User: The target is an anti-sigma factor from Actinokineospora, and the site mixes leucines with charged residues across a largely helical surface. How can a nanobody cover the greasy parts without leaving those charges buried and unpaired?

Target sequence: MTQGELVELRVDAALDSLPLVRTMAGAVAMRADYDIDAIADLKLVADEICTMLIRRAVPGGRLCGRFSLLPRSLTFGVSVAVTDTAPIRPDTLGWRLLTALVDSIATTVRTDSGQAQLVIEVLMARKSGVL

Starting nanobody: EVQLVESGGGLVQPGGSLRLSCAASGRISPDMVIGWFRQAPGQEREFVALILESRGLIDYSDSAKGRFTISRDNAKNTVYLQMNSLKPEDTGVYFCAALTRSGTSNGYWGQGTQVTVSS

Co-folded model of the target and the binder:
């Protein structure tokens, strides 16, 4: 099985990094032949995921983003180093927006060299021409 | 900056209706996500409905679906929540919330309006 295309980026966990993430999300979605609505949706999803993680990031932390292009879907995952491993709160407008825009969403906490990482990963299926 | 003020709450009998309003002091663009949440005493805040006009997206919680309708009046810079077939379980403080595209990490929240459904 050939691997799908992978695009990774690492940026400071700060709000002024969001334009870079949005630009990459747009480019990836366009390359994957998503329609204009889905491209806008992925940008909004990327903004919200990163915003949620920035609030949790350790000082000086970095967002580590990964786009995976599959034949009929795109996954986007972002991780950041945290000290507080509390679950993501579902009582926010941002969380509800994410659940409304994506086909699946998962959060995990993993440990990497003694540092907790909070990970959010979403899947966006390509709708056009495929049943 | 956007400030949100809820109104329209009150006391109503089971089966009744109320229309909540969320008036914004700043410009609401079609790209802003506007939503309603509610919180009963001693309970966690829960999602009710959201609207994102530029995407044509409206979403409801399971408890709101079929009974509540979210809508937006751009001329009045206002978002509404029409609540029909109200039940005692709908009692709580209803909050309007907004997200902007500028990446505000917390979003904007109103002060809330009390809805009480009591026989």
């Amino acid at each position: 099985m050939t691997q799908g295309e992978l695009v990774e980026l690492r940026v400071d966990a700060a709000l002024d990094s969001l334009p870079l993430v949005r630009t990459m999300a747009g480019a990836v979605a366009m390359r994957a032949d998503y329609d204009i609505d889905a491209i806008a949706d992925l940008k909004l999803v990327a903004d919200e995921i990163c915003t949620m993680l920035i609030r949790r990031a350790v000082p000086g932390g970095r967002l580590c983003g990964r786009f995976s292009l599959l034949p009929r879907s795109l996954t986007f995952g972002v991780s950041v180093a945290v000290t507080d491993t509390a679950p993501i709160r579902p009582d926010t407008l941002g969380w509800r927006l994410l659940t409304a825009l994506v086909d699946s969403i998962a959060t995990t906490v993993r440990t990497d060299s003694g540092q907790a990482q909070l990970v959010i990963e979403v899947l966006m299926a390509r709708k056009s021409g495929v049943l | 900056e956007v400030q949100l003020v809820e109104s329209g709450g009150g006391l109503v009998q089971p089966g009744g209706s109320l229309r909540l309003s969320c008036a914004a002091s700043g410009r609401i663009s079609p790209d802003m996500v506007i939503g309603w949440f509610r919180q009963a005493p001693g309970q966690e805040r829960e999602f009710v409905a959201l609207i994102l006009e530029s995407r044509g997206l409206i979403d409801y919680s399971d408890s709101a679906k079929g009974r509540f309708t979210i809508s937006r009046d751009n001329a009045k810079n206002t978002v509404y929540l029409q609540m029909n077939s109200l039940k005692p379980e709908d009692t709580g403080v209803y909050f309007c919330a907004a997200l902007t595209r500028s990446g505000t990490s917390n979003g904007y929240w109103g002060q809330g309006t009390q809805v009480t459904v009591s026989s």

Expert: All structures and binding effects here are computed predictions, and none is an experimental measurement. Numbering runs sequentially along each chain, without an antibody scheme.

At the start, binder Val33, Phe37, Leu50 and Leu99 gather around target Leu93. Binder Arg55 and Asp59 form salt bridges with target Asp41 and Arg96, respectively. The target has its own Arg55, which hydrogen-bonds to binder Asn106. Each variant is built on and compared with the reference, the best design so far.

User: Could G35N/G103S boost the predicted affinity?

Expert: No, it likely reduces binding sharply. Binder Gly35 in CDR1 grazes target Leu93, and Gly103 in CDR3 grazes target Leu15, Leu18 and Thr51. The variant cannot be placed reliably, so its contacts are unknown. Replacing glycine can crowd neighbours or restrict the backbone, but neither substitution can be singled out. The starting design remains the reference.

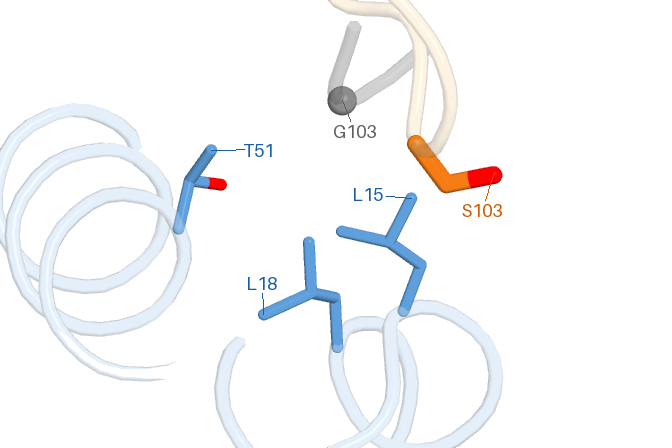
G103S is shown near target Leu15, Leu18 and Thr51, with the old residue in gray, the new in orange and target residues in blue. Only one of the repeated predictions is pictured each time, with dashes for its possible hydrogen bonds; only those that persist from model to model count as bonds in the text.

User: Tell me whether L50K/R101K affects binding.

Expert: It seems to: predicted binding weakens greatly. Binder Leu50 in CDR2 rests against target Leu93 and Arg96, while Arg101 in CDR3 only brushes target Asp47. No dependable pose emerges for the variant. Lys101 preserves a charge, whereas Lys50 would introduce one beside a leucine and a positive arginine, making it the likelier cause.

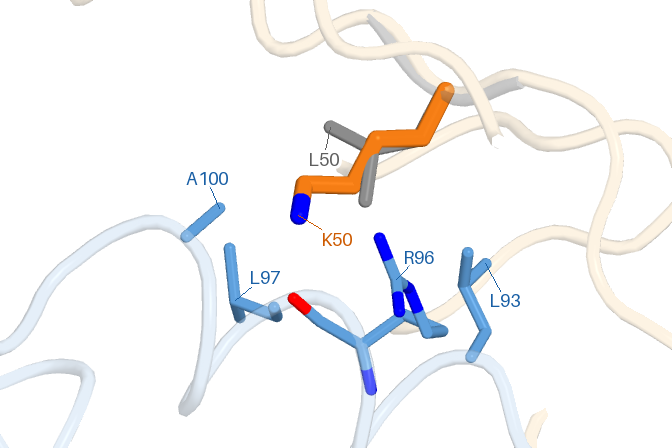
L50K is overlaid on the earlier pose, beside target Leu93, Arg96, Leu97 and Ala100.

User: If we make I34F/T104L, do we lose affinity?

Expert: No, we are predicted to gain it. In CDR3, Thr104 only skims target Thr51, but Leu104 settles against target Leu15 and Ile54. Binder position 34 has marginal contact with target Leu93 either way, and framework Arg45 gains a hydrogen bond to the backbone of target Asp91. Burying more nonpolar surface plausibly helps, though the substitutions are not separated. Both enter the new reference.

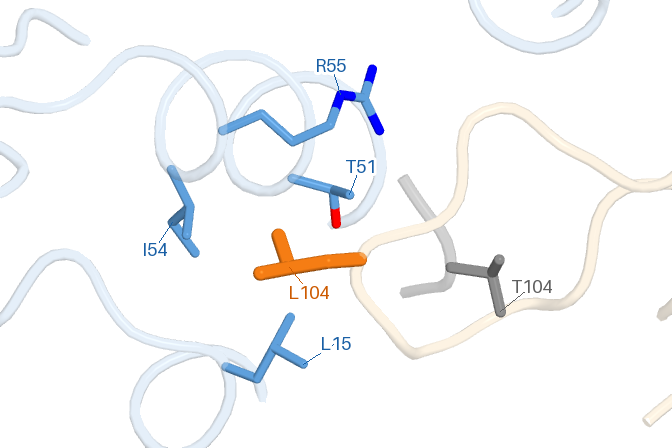
T104L is shown with target Leu15, Thr51, Ile54 and Arg55, the old binder overlaid on the new pose.

User: Does R55M/L57F favour binding or disfavour it?

Expert: It strongly disfavours modelled binding. In CDR2, Met55 gives up arginine's salt bridge to target Asp41 and merely brushes that residue and Leu44. Binder Leu57 lies against target Ala100 and Leu101, but Phe57 keeps only Ala100. These losses probably outweigh a new contact between binder Leu104 and target Arg55.

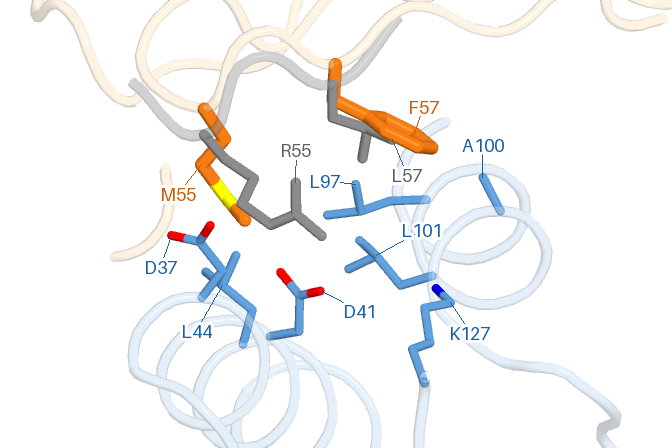
R55M/L57F is shown with target residues including Asp41, Leu44, Ala100 and Leu101.

User: Could L99S/N106R strengthen binding?

Expert: No, binding is expected to fall steeply. Shrinking binder Leu99 to serine removes most of its contact with target Leu93. Binder Asn106 hydrogen-bonds to target Arg55, whereas Arg106 presses a like charge against it. Either could hurt, and binder Arg45, Arg55 and Leu104 also lose contacts.

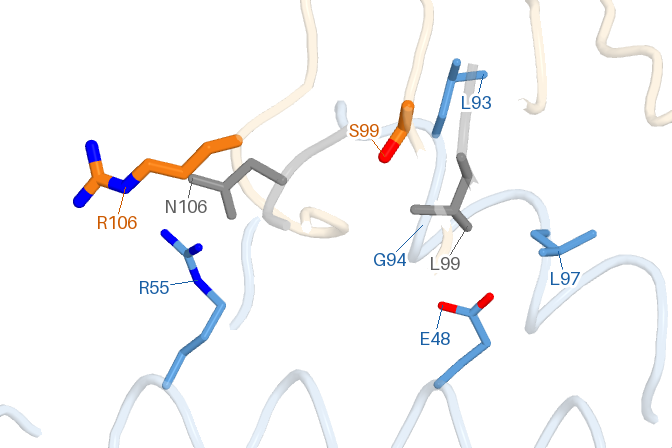
L99S/N106R is shown with target Glu48, Arg55, Leu93, Gly94 and Leu97.

User: Tell me whether F34M/G35P/S105T changes how the nanobody binds.

Expert: It seems to: computed binding is much weaker. Binder Pro35 presses on target Leu93, which glycine only grazes, while Met34 has no stable contact and Thr105 stays peripheral. The pose shifts. Some contacts form, but binder Phe37 leaves target Asp91 and Thr92, and binder Arg45 loses its hydrogen bond to Asp91. Filling the space at position 35 may push the framework off this target loop.

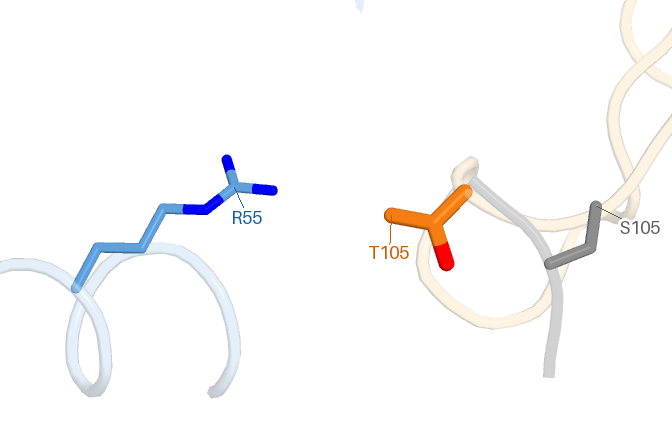
S105T is shown beside target Arg55, the old binder overlaid on the new pose.

User: If we make L50S/G103V, does affinity drop?

Expert: Yes, predicted affinity falls a long way. Binder Ser50 scarcely reaches target Leu93 and loses leucine's packing against Arg96, while binder Val103 finds no lasting partner. Binder Arg55, Leu57 and Leu104 lose packing too, although Asp59 gains a salt bridge to target Arg96. This suggests that position 50 needs nonpolar bulk.

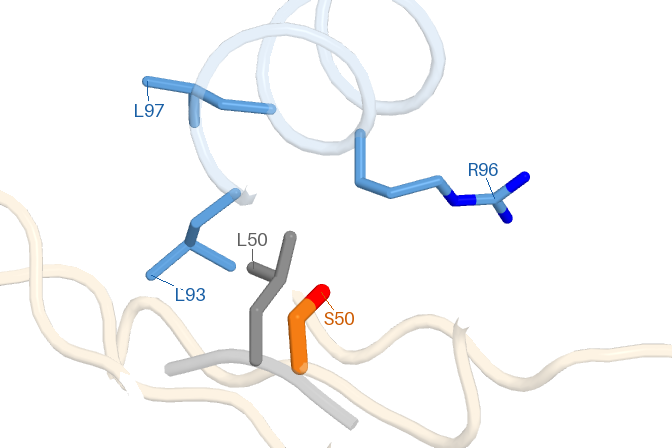
L50S is shown with target Leu93, Arg96 and Leu97.

User: Does D59E/A98V help binding or hinder it?

Expert: Neither, the prediction suggests. Binder Glu59 lies against target Ala100 just as Asp59 does, and position 98 remains at the fringe of target Leu93. Binder Ser105 gains a hydrogen bond to target Arg55 while binder Leu104 loses target Leu15, perhaps an even trade. The reference still carries only I34F/T104L.

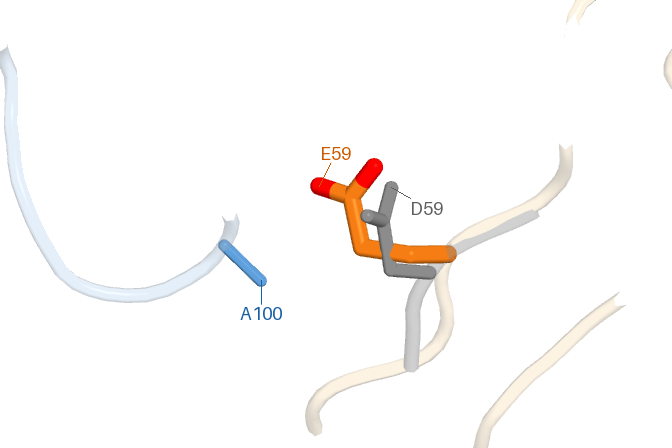
D59E is shown beside target Ala100.

User: Could L50V/R55E/A98M boost affinity?

Expert: No, it is predicted to reduce binding severely. There is no trustworthy pose, so only the old contacts offer clues. Binder Glu55 would face target Asp41 with a like charge in place of a salt bridge, and Val50 may be too short to span target Leu93 and Arg96. Met98 adds bulk where alanine just reaches target Leu93. Their separate effects are unknown.

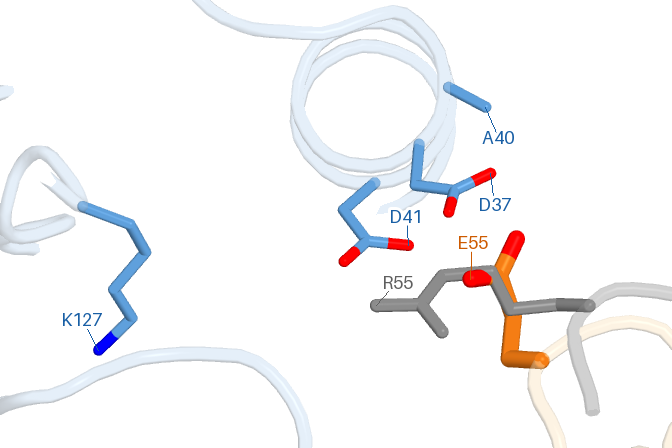
R55E is shown with target Asp37, Ala40, Asp41 and Lys127.

User: Tell me whether R55Q/G103S affects binding.

Expert: It seems to: modelled binding improves. Binder Gln55 replaces the salt bridge to target Asp41 with a hydrogen bond and leans on target Leu44, so a neutral polar partner apparently suffices. Binder Ser103 lightly touches target Leu15, Thr51 and Arg55, where glycine reaches only Thr51. Binder Val33 loses its packing with target Leu97. The credit cannot be divided, and both substitutions join the reference.

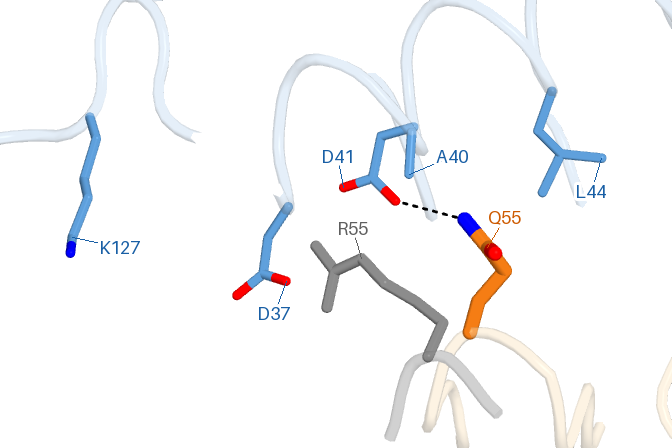
R55Q is shown with target residues including Ala40, Asp41 and Leu44.

User: If we make Q55R/S102G, do we lose affinity?

Expert: No, predicted affinity is kept. Binder Arg55 recovers the salt bridge to target Asp41 but gives up glutamine's contact with Leu44. Binder Gly102 sheds serine's faint contacts with target Arg22 and Asp47, and binder Val33 regains target Leu97. The exchanges appear to balance, and the reference stands.

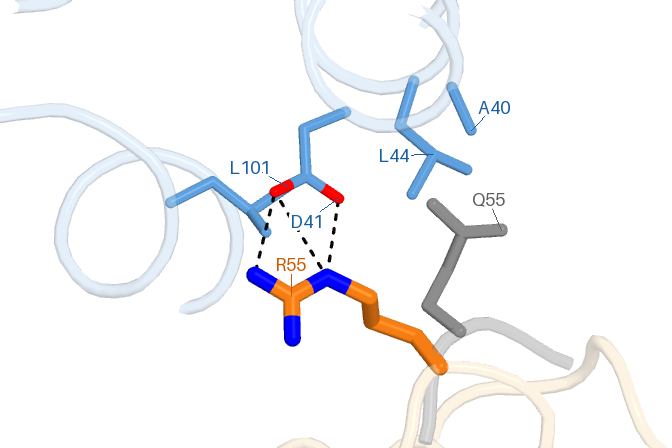
Q55R is shown with target Ala40, Asp41, Leu44 and Leu101.

User: Does Q55R/S102G/G107D favour binding or disfavour it?

Expert: Neither, it seems from the prediction. Binder Arg55 again pairs with target Asp41, and Gly102 makes only light contacts. Binder Asp107 adds a hydrogen bond to the backbone of target Leu93, where glycine has no stable partner. The cost of stripping water from aspartate may cancel that gain. Nothing is carried forward.

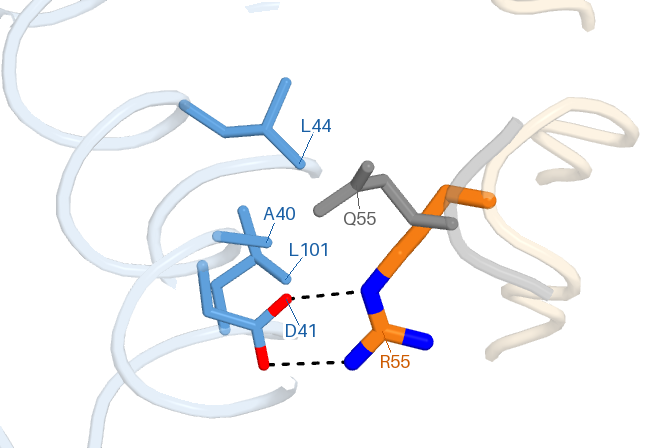
Q55R appears among target Ala40, Asp41, Leu44 and Leu101.

User: Could G35L/D59M/R101L tighten binding?

Expert: No, binding is expected to weaken greatly, and no reliable pose is found. In this reference, binder Arg101 lies along target Leu44 and forms a salt bridge with Asp47, which leucine cannot do. Binder Asp59 meets target Ala100, and Gly35 grazes target Leu93. Another poor result with Gly35 replaced suggests little room there, though the other substitutions may contribute.

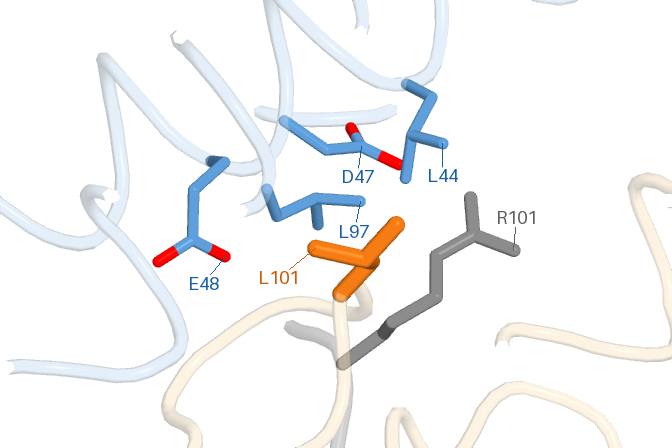
R101L is overlaid on the earlier pose, near target Leu44, Asp47, Glu48 and Leu97.

User: Tell me whether S103K/L104P makes a difference.

Expert: It seems to: predicted binding weakens. Binder Leu104 covers target Leu15 and Ile54, and its backbone hydrogen-bonds to target Arg55. Pro104 exchanges all that for contact with target Thr51, while Lys103 loses serine's light contacts. Proline's short reach and constrained backbone probably suit this patch less well.

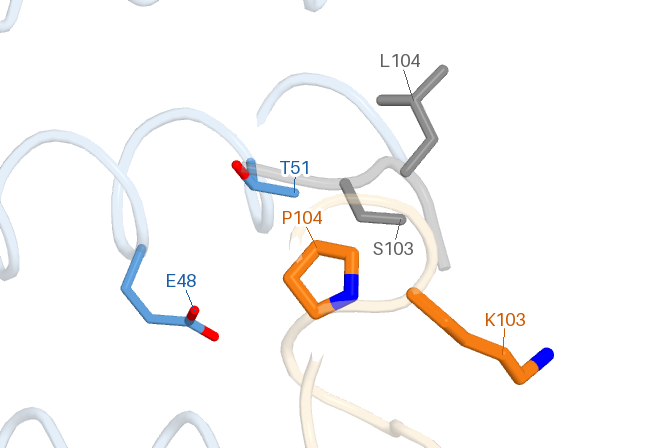
S103K/L104P is shown with target Glu48 and Thr51, the old binder overlaid on the new pose.

User: If we make Q55R/R101I, does it cost affinity?

Expert: No, computed affinity holds about level. Binder Ile101 loses the salt bridge to target Asp47 but keeps contact with Leu44, suggesting that the charge is dispensable. Binder Arg55 pairs with target Asp41 and rests on Ala40 instead of Leu44. The reference is unchanged.

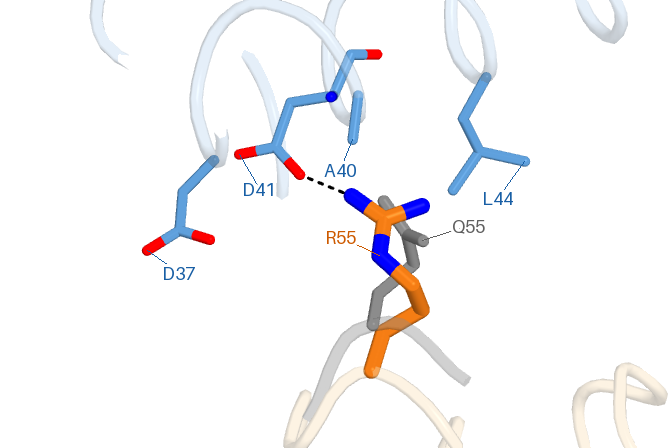
Q55R is shown with target Asp37, Ala40, Asp41 and Leu44.

User: Does Q55R/R101I/S102G favour binding or disfavour it?

Expert: It is predicted to favour it. Binder Ile101 gives up the Asp47 salt bridge but now spans target Leu44 and Leu97, while binder Arg55 pairs with target Asp41. Binder Val33 regains target Leu97, and Leu104 adds target Thr51. Gly102 itself touches only lightly. Alongside Q55R, neither R101I nor S102G helps without the other, so glycine may let the loop seat isoleucine better. This becomes the reference.

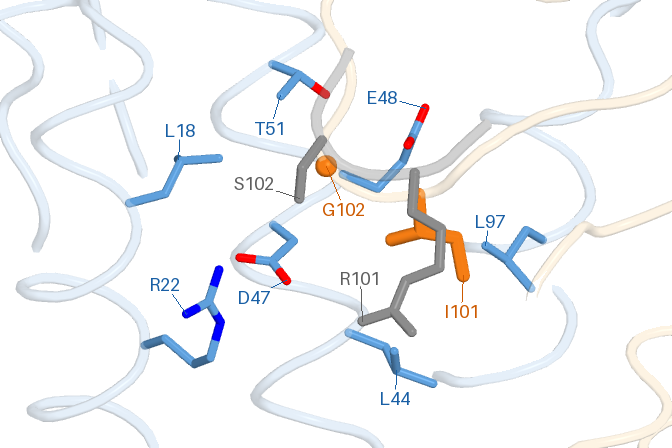
R101I/S102G is shown with target residues including Leu18, Leu44, Asp47 and Leu97.

User: Could G35T/D59V/L104Y boost affinity?

Expert: No, it is predicted to reduce binding sharply, leaving no credible pose. Binder Thr35 may crowd target Leu93, and Tyr104 may be too large for leucine's place against target Leu15, Thr51 and Ile54. Val59 also alters the residue facing target Ala100. The contacts cannot settle which matters most.

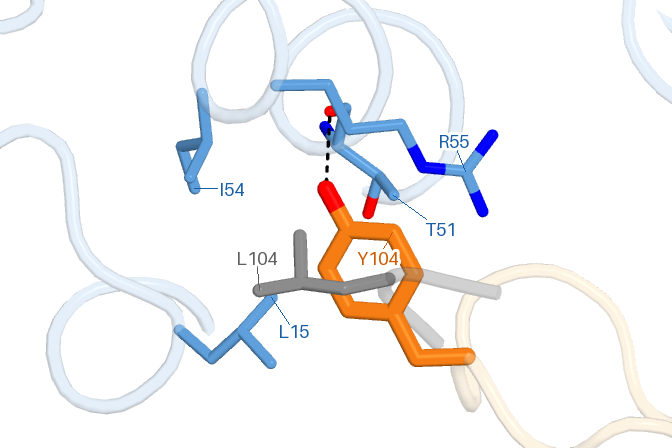
L104Y is shown with target Leu15, Thr51, Ile54 and Arg55.

User: Which design comes out best overall?

Expert: The design carrying I34F/R101I/S102G/G103S/T104L, with binder position 55 back at arginine. It is predicted to bind far better than the start, through a confidently modelled interface.

Final sequence: EVQLVESGGGLVQPGGSLRLSCAASGRISPDMVFGWFRQAPGQEREFVALILESRGLIDYSDSAKGRFTISRDNAKNTVYLQMNSLKPEDTGVYFCAALTIGSLSNGYWGQGTQVTVSS

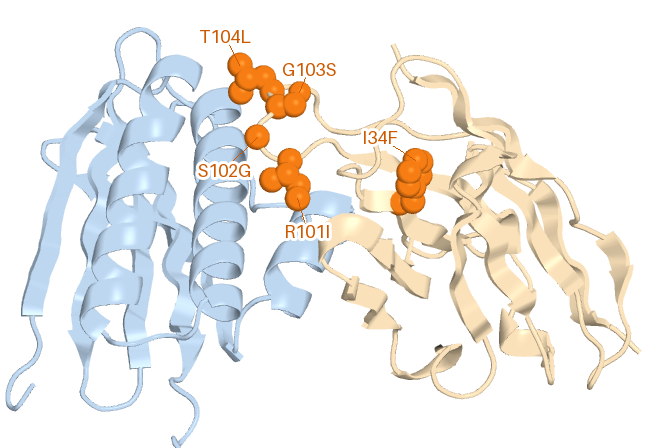
The final complex shows the target in pale blue and the binder in pale orange, with side chains that differ from the start as orange spheres.

User: What does this target want from a binder?

Expert: The predictions favour a nonpolar cluster around target Leu93, made of binder Val33, Phe37, Leu50 and Leu99, with binder Phe47 against target Arg96 and Leu57 against target Ala100 and Leu101. In CDR3 they favour branched aliphatic side chains: Leu104 on target Leu15, Thr51 and Ile54, and Ile101, with Gly102 beside it, on target Leu44 and Leu97.

Around that core, they favour polar partners for the target's charges: arginine or glutamine at binder position 55 for Asp41, binder Arg45 for Asp91, and binder Asn106 for target Arg55.

They argue against replacing binder Gly35, shrinking Leu50 or Leu99, putting a charge at 50, using proline or tyrosine at 104, and facing target Asp41 or Arg55 with a like charge. Each of these cautions is inferred from variants with several substitutions.